The target is a protein from Janibacter that contains a tetracyclin repressor-like C-terminal domain of group 31. The site in question is a stretch of two helices and the loop between them, where exposed nonpolar side chains sit among polar and charged ones.

Target sequence: MHLILESATKVVAAGGMRGLTHRAVDAEAGLSQGSTSGYLRTRLALVSALAEYIAAGLIDSVEALAGEQQAGESDAIVVEHALDLFAGWLREPEALLAKAELGQEAMRQPEVAEALEPARQRIEGIVGQIFVRAGVDDVQTSAQAIIAAMEGVLASALAKPAAEREAYVRGVGKRIITAFVPTVG

The starting design, a minibinder of 94 residues: SRRRREEARRLIAELEDYIAEDSEDSLANGFVAAEAYAKRTGIGREELKRLARAAKRYFAAKRRGASDEELERLKAEIVRELRRFARKVREEAS

In silico complex, binder last:
């Protein structure tokens, strides 16, 4: 299953959702034809499983960020930890591309949107907890806003040469994140 | 409705678990859950404002290095406001 979903990630990253077929996943994985359909019989099953797979990786990353937050840490240190997280995601660009494609599919297919919704809520809750500690107003909306903004920053970075991506995400991301996290005085 | 009552019961149980754990993490999670419920339903908005003020006072005091005694008093205020929010939710469920 892990090999199938990693291969599906690569297929989507290379050719978008139109390229995602059981046959393409088998070829990418080096599996015999029919192997993926043996586990995930329909296109909807394949797309939904991929959505859950990508979401689980994002949740793990955000949970790790939340776990690094310590009592009394300055806002500057919290911002740097968040920037390290985003910079880390740039080292797996296929997952970022696949996530963006799934987001577009969710606009047209309710079952994909339903598959992604629990992860969205969990990520918003984790970011919200960070914002409660930082004294941010309207925590839920602020979490939704920063998540949406950073998705845009990451997408823009992927259009740049690889050597420029991290500096771009750190520079632009810092400005966005500090707009939400109030400084003392 | 029955769905509304089920949602209220689930939230109240969640808040009670967070209060019982009584850690900074659990109380912050309680605030997040309360805010989400109030925004979705319109229930408990005034109680949410009181909870928000209590949370801000606690975390601001913590950032300033307040004494353990002061922090315990401020944390107890968060707990009281979470309980007040839960009580409002229970009263509005029918």
């Amino acid at each position: 299953m892990h090999l199938i979903l990693e291969s599906a990630t690569k297929v989507v990253a290379a050719g978008g959702m139109r390229g995602l077929t059981h046959r393409a996943v088998d070829a990418e994985a080096g599996l015999s034809q029919g192997s993926t359909s043996g586990y995930l019989r329909t296109r909807l099953a394949l797309v939904s499983a991929l959505a859950e797979y990508i979401a689980a990786g994002l949740i793990d990353s955000v949970e790790a960020l939340a776990g690094e937050q310590q009592a009394g840490e300055s806002d500057a240190i919290v911002v740097e930890h968040a920037l390290d997280l985003f910079a880390g995601w740039l080292r797996e660009p296929e997952a970022l591309l696949a996530k963006a494609e799934l987001g577009q599919e969710a606009m047209r297919q309710p079952e994909v949107a339903e598959a992604l919704e629990p992860a969205r809520q969990r990520i918003e809750g984790i970011v919200g907890q960070i914002f409660v500690r930082a004294g941010v107003d309207d925590v839920q909306t602020s979490a939704q806003a920063i998540i949406a903004a950073m998705e845009g920053v990451l997408a823009s970075a992927l259009a740049k040469p690889a050597a420029e991506r991290e500096a771009y995400v750190r520079g632009v991301g810092k400005r966005i994140i500090t707009a939400f996290v109030p400084t003392v005085g | 409705s029955r769905r509304r009552r089920e949602e209220a019961r689930r939230l109240i149980a969640e808040l009670e678990d967070y209060i019982a754990e009584d850690s900074e993490d659990s109380l912050a999670n309680g605030f997040v859950a309360a805010e989400a419920y109030a925004k979705r339903t319109g229930i408990g908005r005034e109680e949410l404002k009181r909870l928000a003020r209590a949370a801000k006072r606690y975390f601001a005091a913590k950032r300033r290095g307040a004494s353990d005694e002061e922090l315990e008093r401020l944390k107890a205020e968060i707990v009281r406001e979470l309980r007040r929010f839960a009580r409002k939710v229970r009263e509005e469920a029918s």

Every structure here is generated by a model, and every effect on binding is predicted by scoring those structures, with nothing measured.

At the start, the binder's Ala28, Phe31 and Phe59 gather around target Val132, while charged residues on its second and third helices reach the surrounding surface. Each step makes one or more swaps in the template, meaning the best design so far.

What happens if Asn29, on the binder's second helix, is changed to Asp?

Prediction: The design ranks about the same, and the template stays. Asn29 only grazes target Gln129, whereas Asp forms a hydrogen bond with it. An added bond need not be a net gain, perhaps because a charged group must give up water to make it.

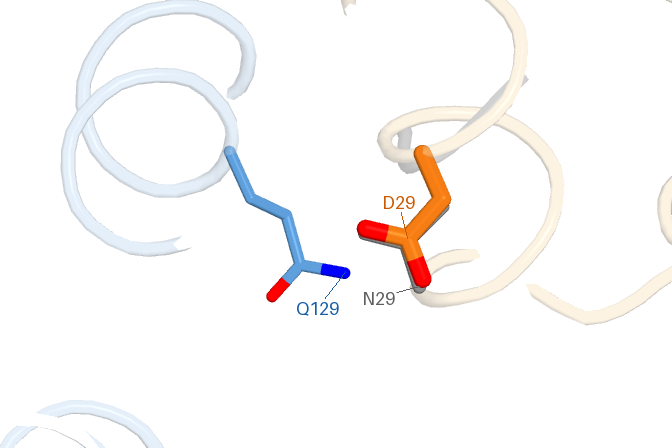
Asn29 to Asp beside target Gln129, with the old side chain in gray, the new one in orange and target residues in blue. Only one of the repeated predictions is pictured each time, with dashes for its possible hydrogen bonds; the text goes by what most predictions agree on, which may be fewer bonds.

How about Glu21 to Ala on the first helix, together with Lys39 to Gly on the second?

Prediction: The pair ranks worse and is dropped. Glu21 has no consistent contact with the target, but Lys39 forms a salt bridge with target Asp138, lies against Gln140 and hydrogen-bonds to Thr141. The variant cannot be placed with confidence. Glycine removes that side chain and tends to loosen helices, making it the likelier cause, though the swaps are not tested apart.

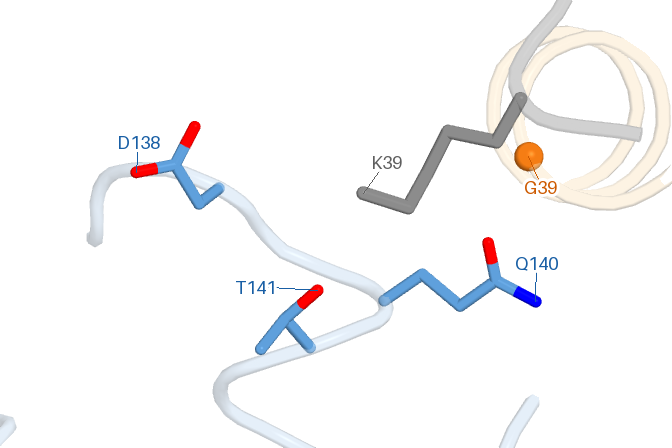
Lys39 to Gly, with target Asp138, Gln140 and Thr141.

What does Arg63 to Asp do on the third helix?

Prediction: By the model, this design is far less likely to bind. Arg63 hydrogen-bonds to the backbone of target Arg133, and with Asp no reliable pose emerges. A short, negative side chain cannot donate a bond to a backbone carbonyl, which may explain the loss. Arg63 stays.

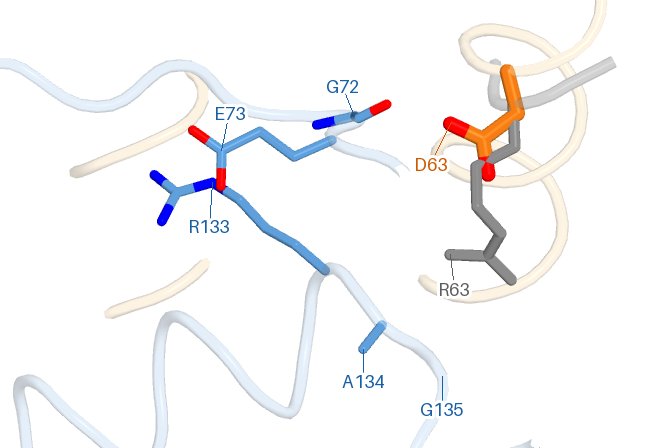
Arg63 to Asp, with target Glu73, Arg133, Ala134 and Gly135.

And what of a nonpolar residue there, Arg63 to Ile?

Prediction: It too ranks far worse and is discarded. The binder's placement is again uncertain. Ile is uncharged, so the trouble at this position probably goes beyond negative charge: like Asp, it has no side-chain donor for the target's backbone.

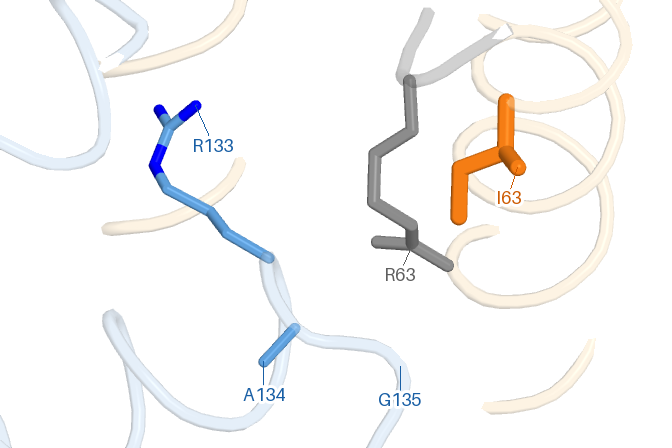
Arg63 to Ile near target Arg133, Ala134 and Gly135.

Back on the second helix, how does Lys39 to Arg fare?

Prediction: Binding becomes far less likely, by the model, so Lys39 remains. Lysine's contacts with target Asp138, Gln140 and Thr141 give way to a complex too uncertain to read. Since the charge is preserved, shape may matter: arginine's broad, flat tip may not fit where a compact amine does.

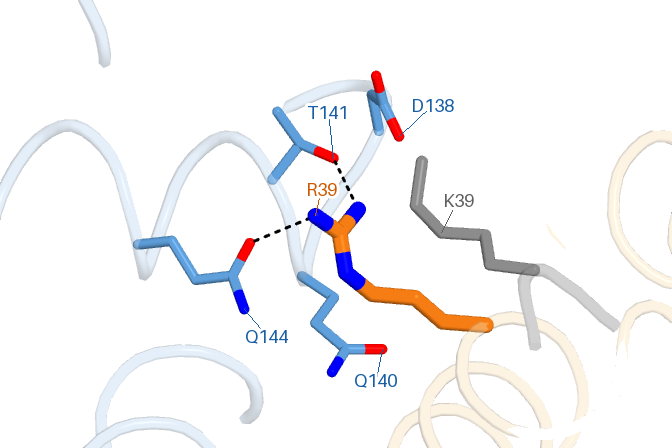
Lys39 to Arg among target Asp138, Gln140, Thr141 and Gln144.

What follows from a neutral, polar choice, Arg63 to Gln?

Prediction: The variant ranks far worse and is set aside. Gln can donate a hydrogen bond, yet the model finds no dependable arrangement. Taken with Asp and Ile, this suggests that engaging the backbone of target Arg133 takes arginine's length, its positive charge, or both.

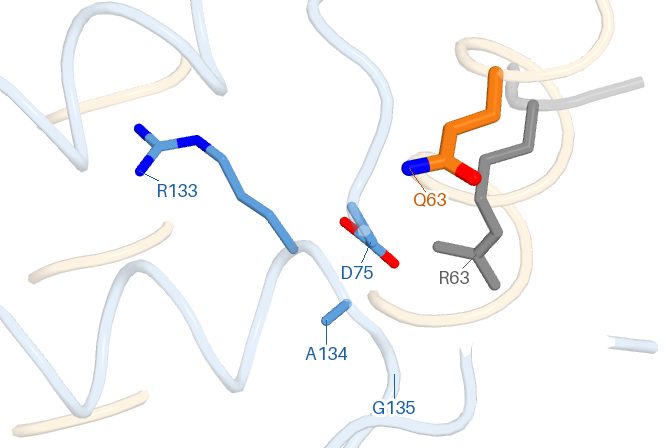
Arg63 to Gln, with target Asp75, Arg133, Ala134 and Gly135.

Suppose the swap is Ala28 to Val, on the second helix?

Prediction: This design is far more likely to bind, by the model, and becomes the template. Ala28 touches only target Val132, while Val also rests against Gln129 and Arg133. Its extra methyl groups plausibly fill space along the target helix, since even polar side chains offer carbon stems to pack against.

Other binder residues adjust as well. Asn29 now hydrogen-bonds to target Gln129, Val32 leans on the same residue, and Arg63 meets target Thr183, although Asp25 loses its backbone hydrogen bond to Gln129.

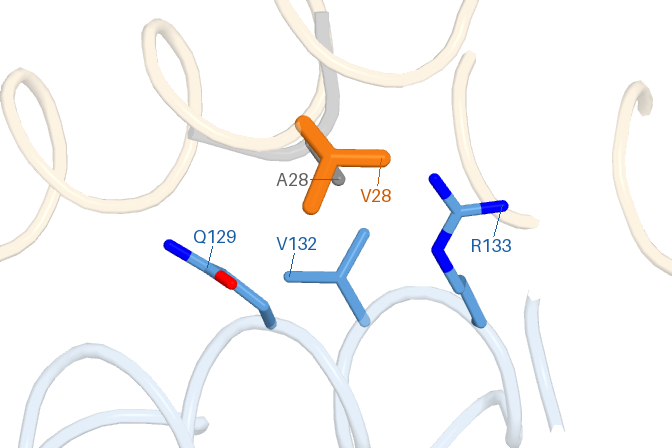
Ala28 to Val, with target Gln129, Val132 and Arg133.

What comes of Glu24 to Leu on the second helix, plus Ala55 to Asp on the third?

Prediction: Together they rank far worse, and neither is kept. In the template, Glu24 lies along target Arg133 and forms a salt bridge with it, while Ala55 just brushes target Val132. The variant has no trustworthy pose. Leu cannot pair with a charge, and Asp brings one close to a nonpolar patch, so either could be responsible.

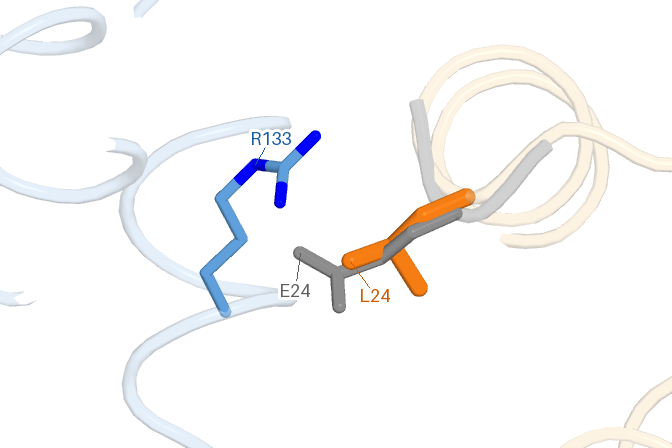
Glu24 to Leu beside target Arg133.

How does the second helix take Asp25 to Asn along with Phe31 to His?

Prediction: The result ranks better, and both swaps enter the template. Asp25 touches target Gln70 and forms a salt bridge with Arg133, whereas Asn makes a hydrogen bond to Arg133. His31 sits against target Val132, as Phe does. These contacts do not readily explain the gain, and neither swap can claim it alone.

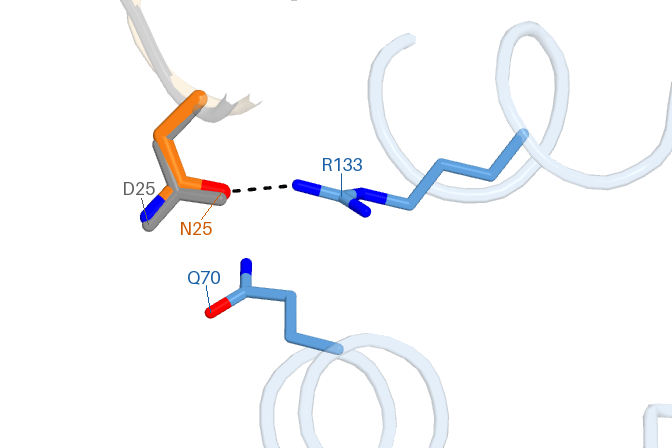
Asp25 to Asn, with target Gln70 and Arg133.

What is the effect of Glu24 to Ala by itself?

Prediction: The model makes this design far less likely to bind, and Glu24 is retained. Ala holds no lasting contact with the target, so the packing and salt bridge with Arg133 disappear. Binder Arg63 also leaves target Thr183. This lone swap shows that Glu24 matters to the ranking, probably as the charge partner of Arg133.

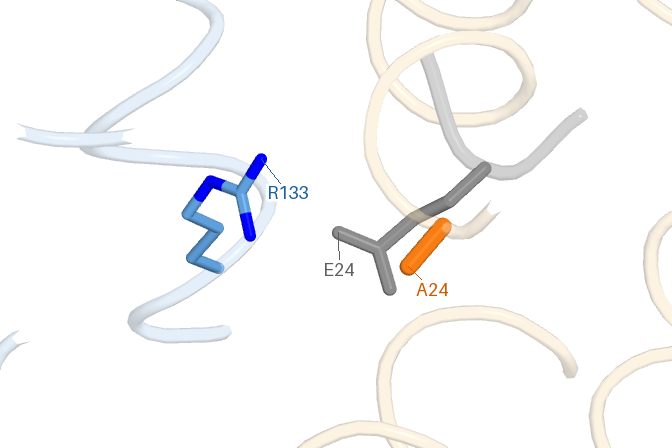
Glu24 to Ala beside target Arg133.

What if the second helix receives both Glu24 to Lys and Ala36 to Arg?

Prediction: The design ranks far worse, leaving the template unchanged. Lys24 finds a salt bridge with target Asp75 but puts positive charge next to Arg133. Ala36 scarcely reaches target Gln140, whereas Arg packs against it and adds a backbone hydrogen bond. Elsewhere, binder Lys62 moves away from the like charge of Arg133, and Arg63 loses target Thr183. The charge reversal beside Arg133 plausibly outweighs the new contacts, though Arg36 may share the blame.

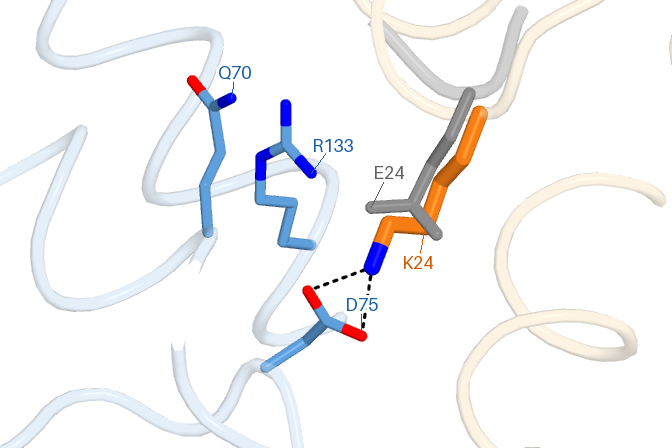
Glu24 to Lys, with target Gln70, Asp75 and Arg133.

How does an aromatic ring do on the third helix, with Arg63 to Phe?

Prediction: It ranks far worse and is not adopted. Arg63 bonds to the backbone of target Arg133 and rests on Thr183, while Phe keeps no steady hold on the target. Bulk alone does not appear to replace a long, charged hydrogen-bond donor.

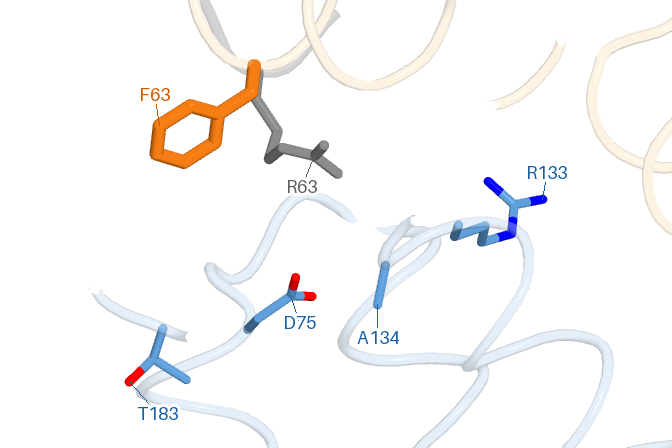
Arg63 to Phe, with target Asp75, Arg133, Ala134 and Thr183.

What about Glu35 to Tyr on the second helix and Lys56 to Phe on the third?

Prediction: With these swaps the design is far less likely to bind, by the model, and both are dropped. Glu35 touches target Val139 and hydrogen-bonds to the backbone of Val139 and Gln140, though it lies near the negative Asp138. Lys56 rests on target Gly135 and forms a salt bridge with Asp137. The variant cannot be positioned reliably. Large rings may suit this polar region poorly, but their separate effects are unknown.

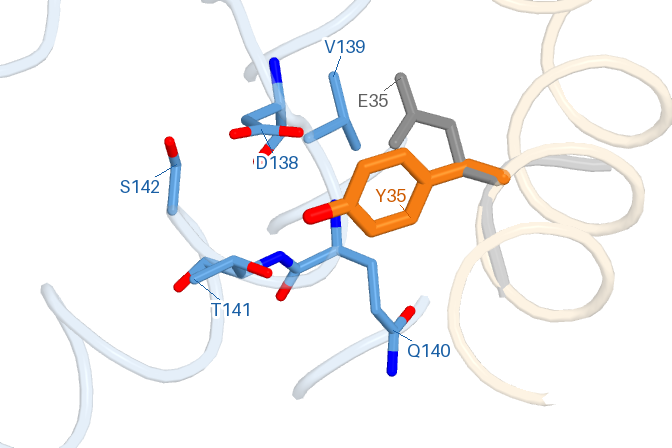
Glu35 to Tyr laid onto the template's pose, with target Asp138, Val139, Gln140, Thr141 and Ser142.

Where do Glu24 to Asp and Glu35 to Gln, made together, leave the design?

Prediction: They leave it ranking far worse, so the template stands. Asp24 keeps its charge but only skims target Ala71 and Arg133, apparently too short for the salt bridge. Gln35 touches target Val139 and Gln140 without glutamate's hydrogen bonds to their backbone. Binder Lys62 again moves away from Arg133. The losses at either swapped position could account for the fall.

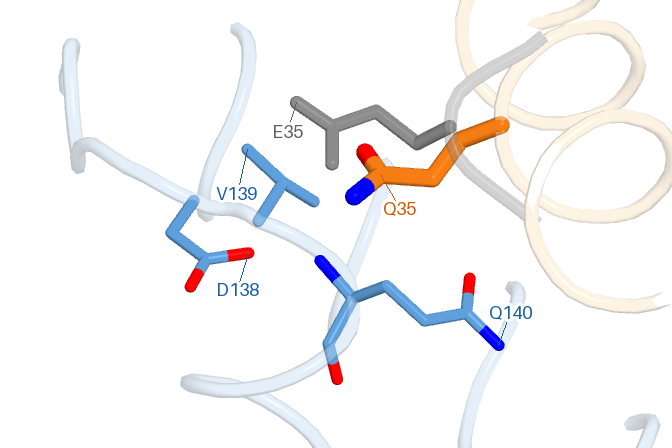
Glu35 to Gln, with target Asp138, Val139 and Gln140.

And how does Glu35 to Ser compare with the template?

Prediction: It ranks better and is carried forward. Ser keeps a hydrogen bond to the backbone of target Gln140, gives up the contacts with Val139, and places no negative charge near Asp138. Relieving that repulsion while keeping a backbone bond is a plausible reason. Gln also removes the charge, but it lacks the bond and is tested only alongside another swap.

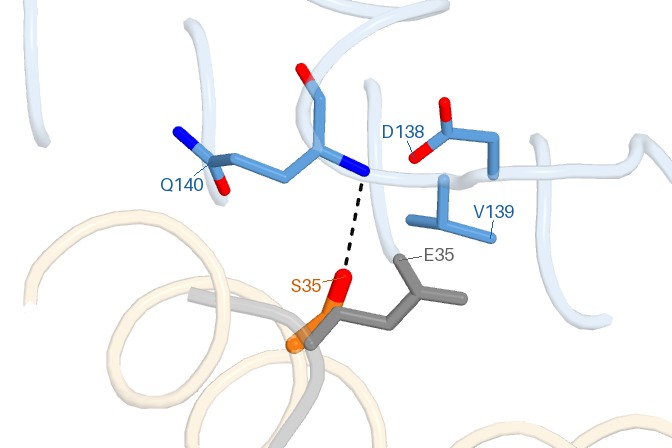
Glu35 to Ser, with target Asp138, Val139 and Gln140.

The best design overall carries Asp25 to Asn, Ala28 to Val, Phe31 to His and Glu35 to Ser. It ranks far better than the start, and its interface is predicted with confidence.

Final sequence: SRRRREEARRLIAELEDYIAEDSENSLVNGHVAASAYAKRTGIGREELKRLARAAKRYFAAKRRGASDEELERLKAEIVRELRRFARKVREEAS

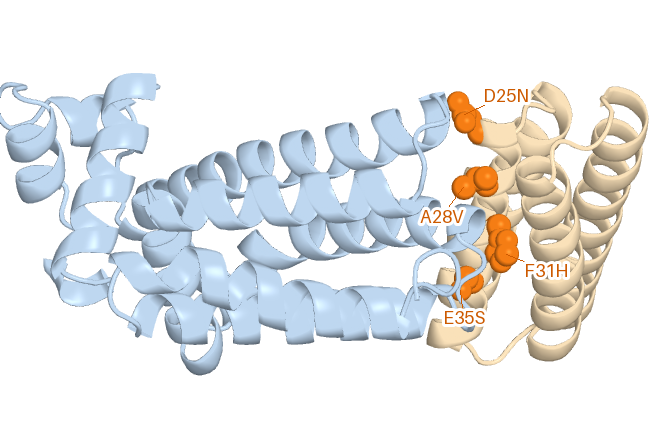
The whole final complex, with the target in pale blue, the binder in pale orange and the side chains that differ from the start as orange spheres.

So what does this target want from a binder? The predictions favor close packing on the target helix that bears Gln129, Val132 and Arg133. Val is preferred to Ala at binder position 28, with His31, Val32 and Phe59 completing the patch. Around target Arg133, they favor a full-length Glu at 24 for the salt bridge and Arg at 63 for the backbone hydrogen bond. Asn25 also bonds to Arg133, though its benefit is seen only jointly with His31.

Toward the target's acidic loop and the helix beyond, the predictions favor a small, neutral hydrogen-bonding residue at binder position 35, and Lys at 39 to meet target Gln140 and Thr141. Binder Lys56 pairs with target Asp137 but is never tested alone. They weigh against shortening Glu24 or removing its charge, replacing Arg63, and pairing aromatic rings at 35 and 56. Matching charge is no guarantee either, as Arg at 39 illustrates: reach and shape appear to count as well.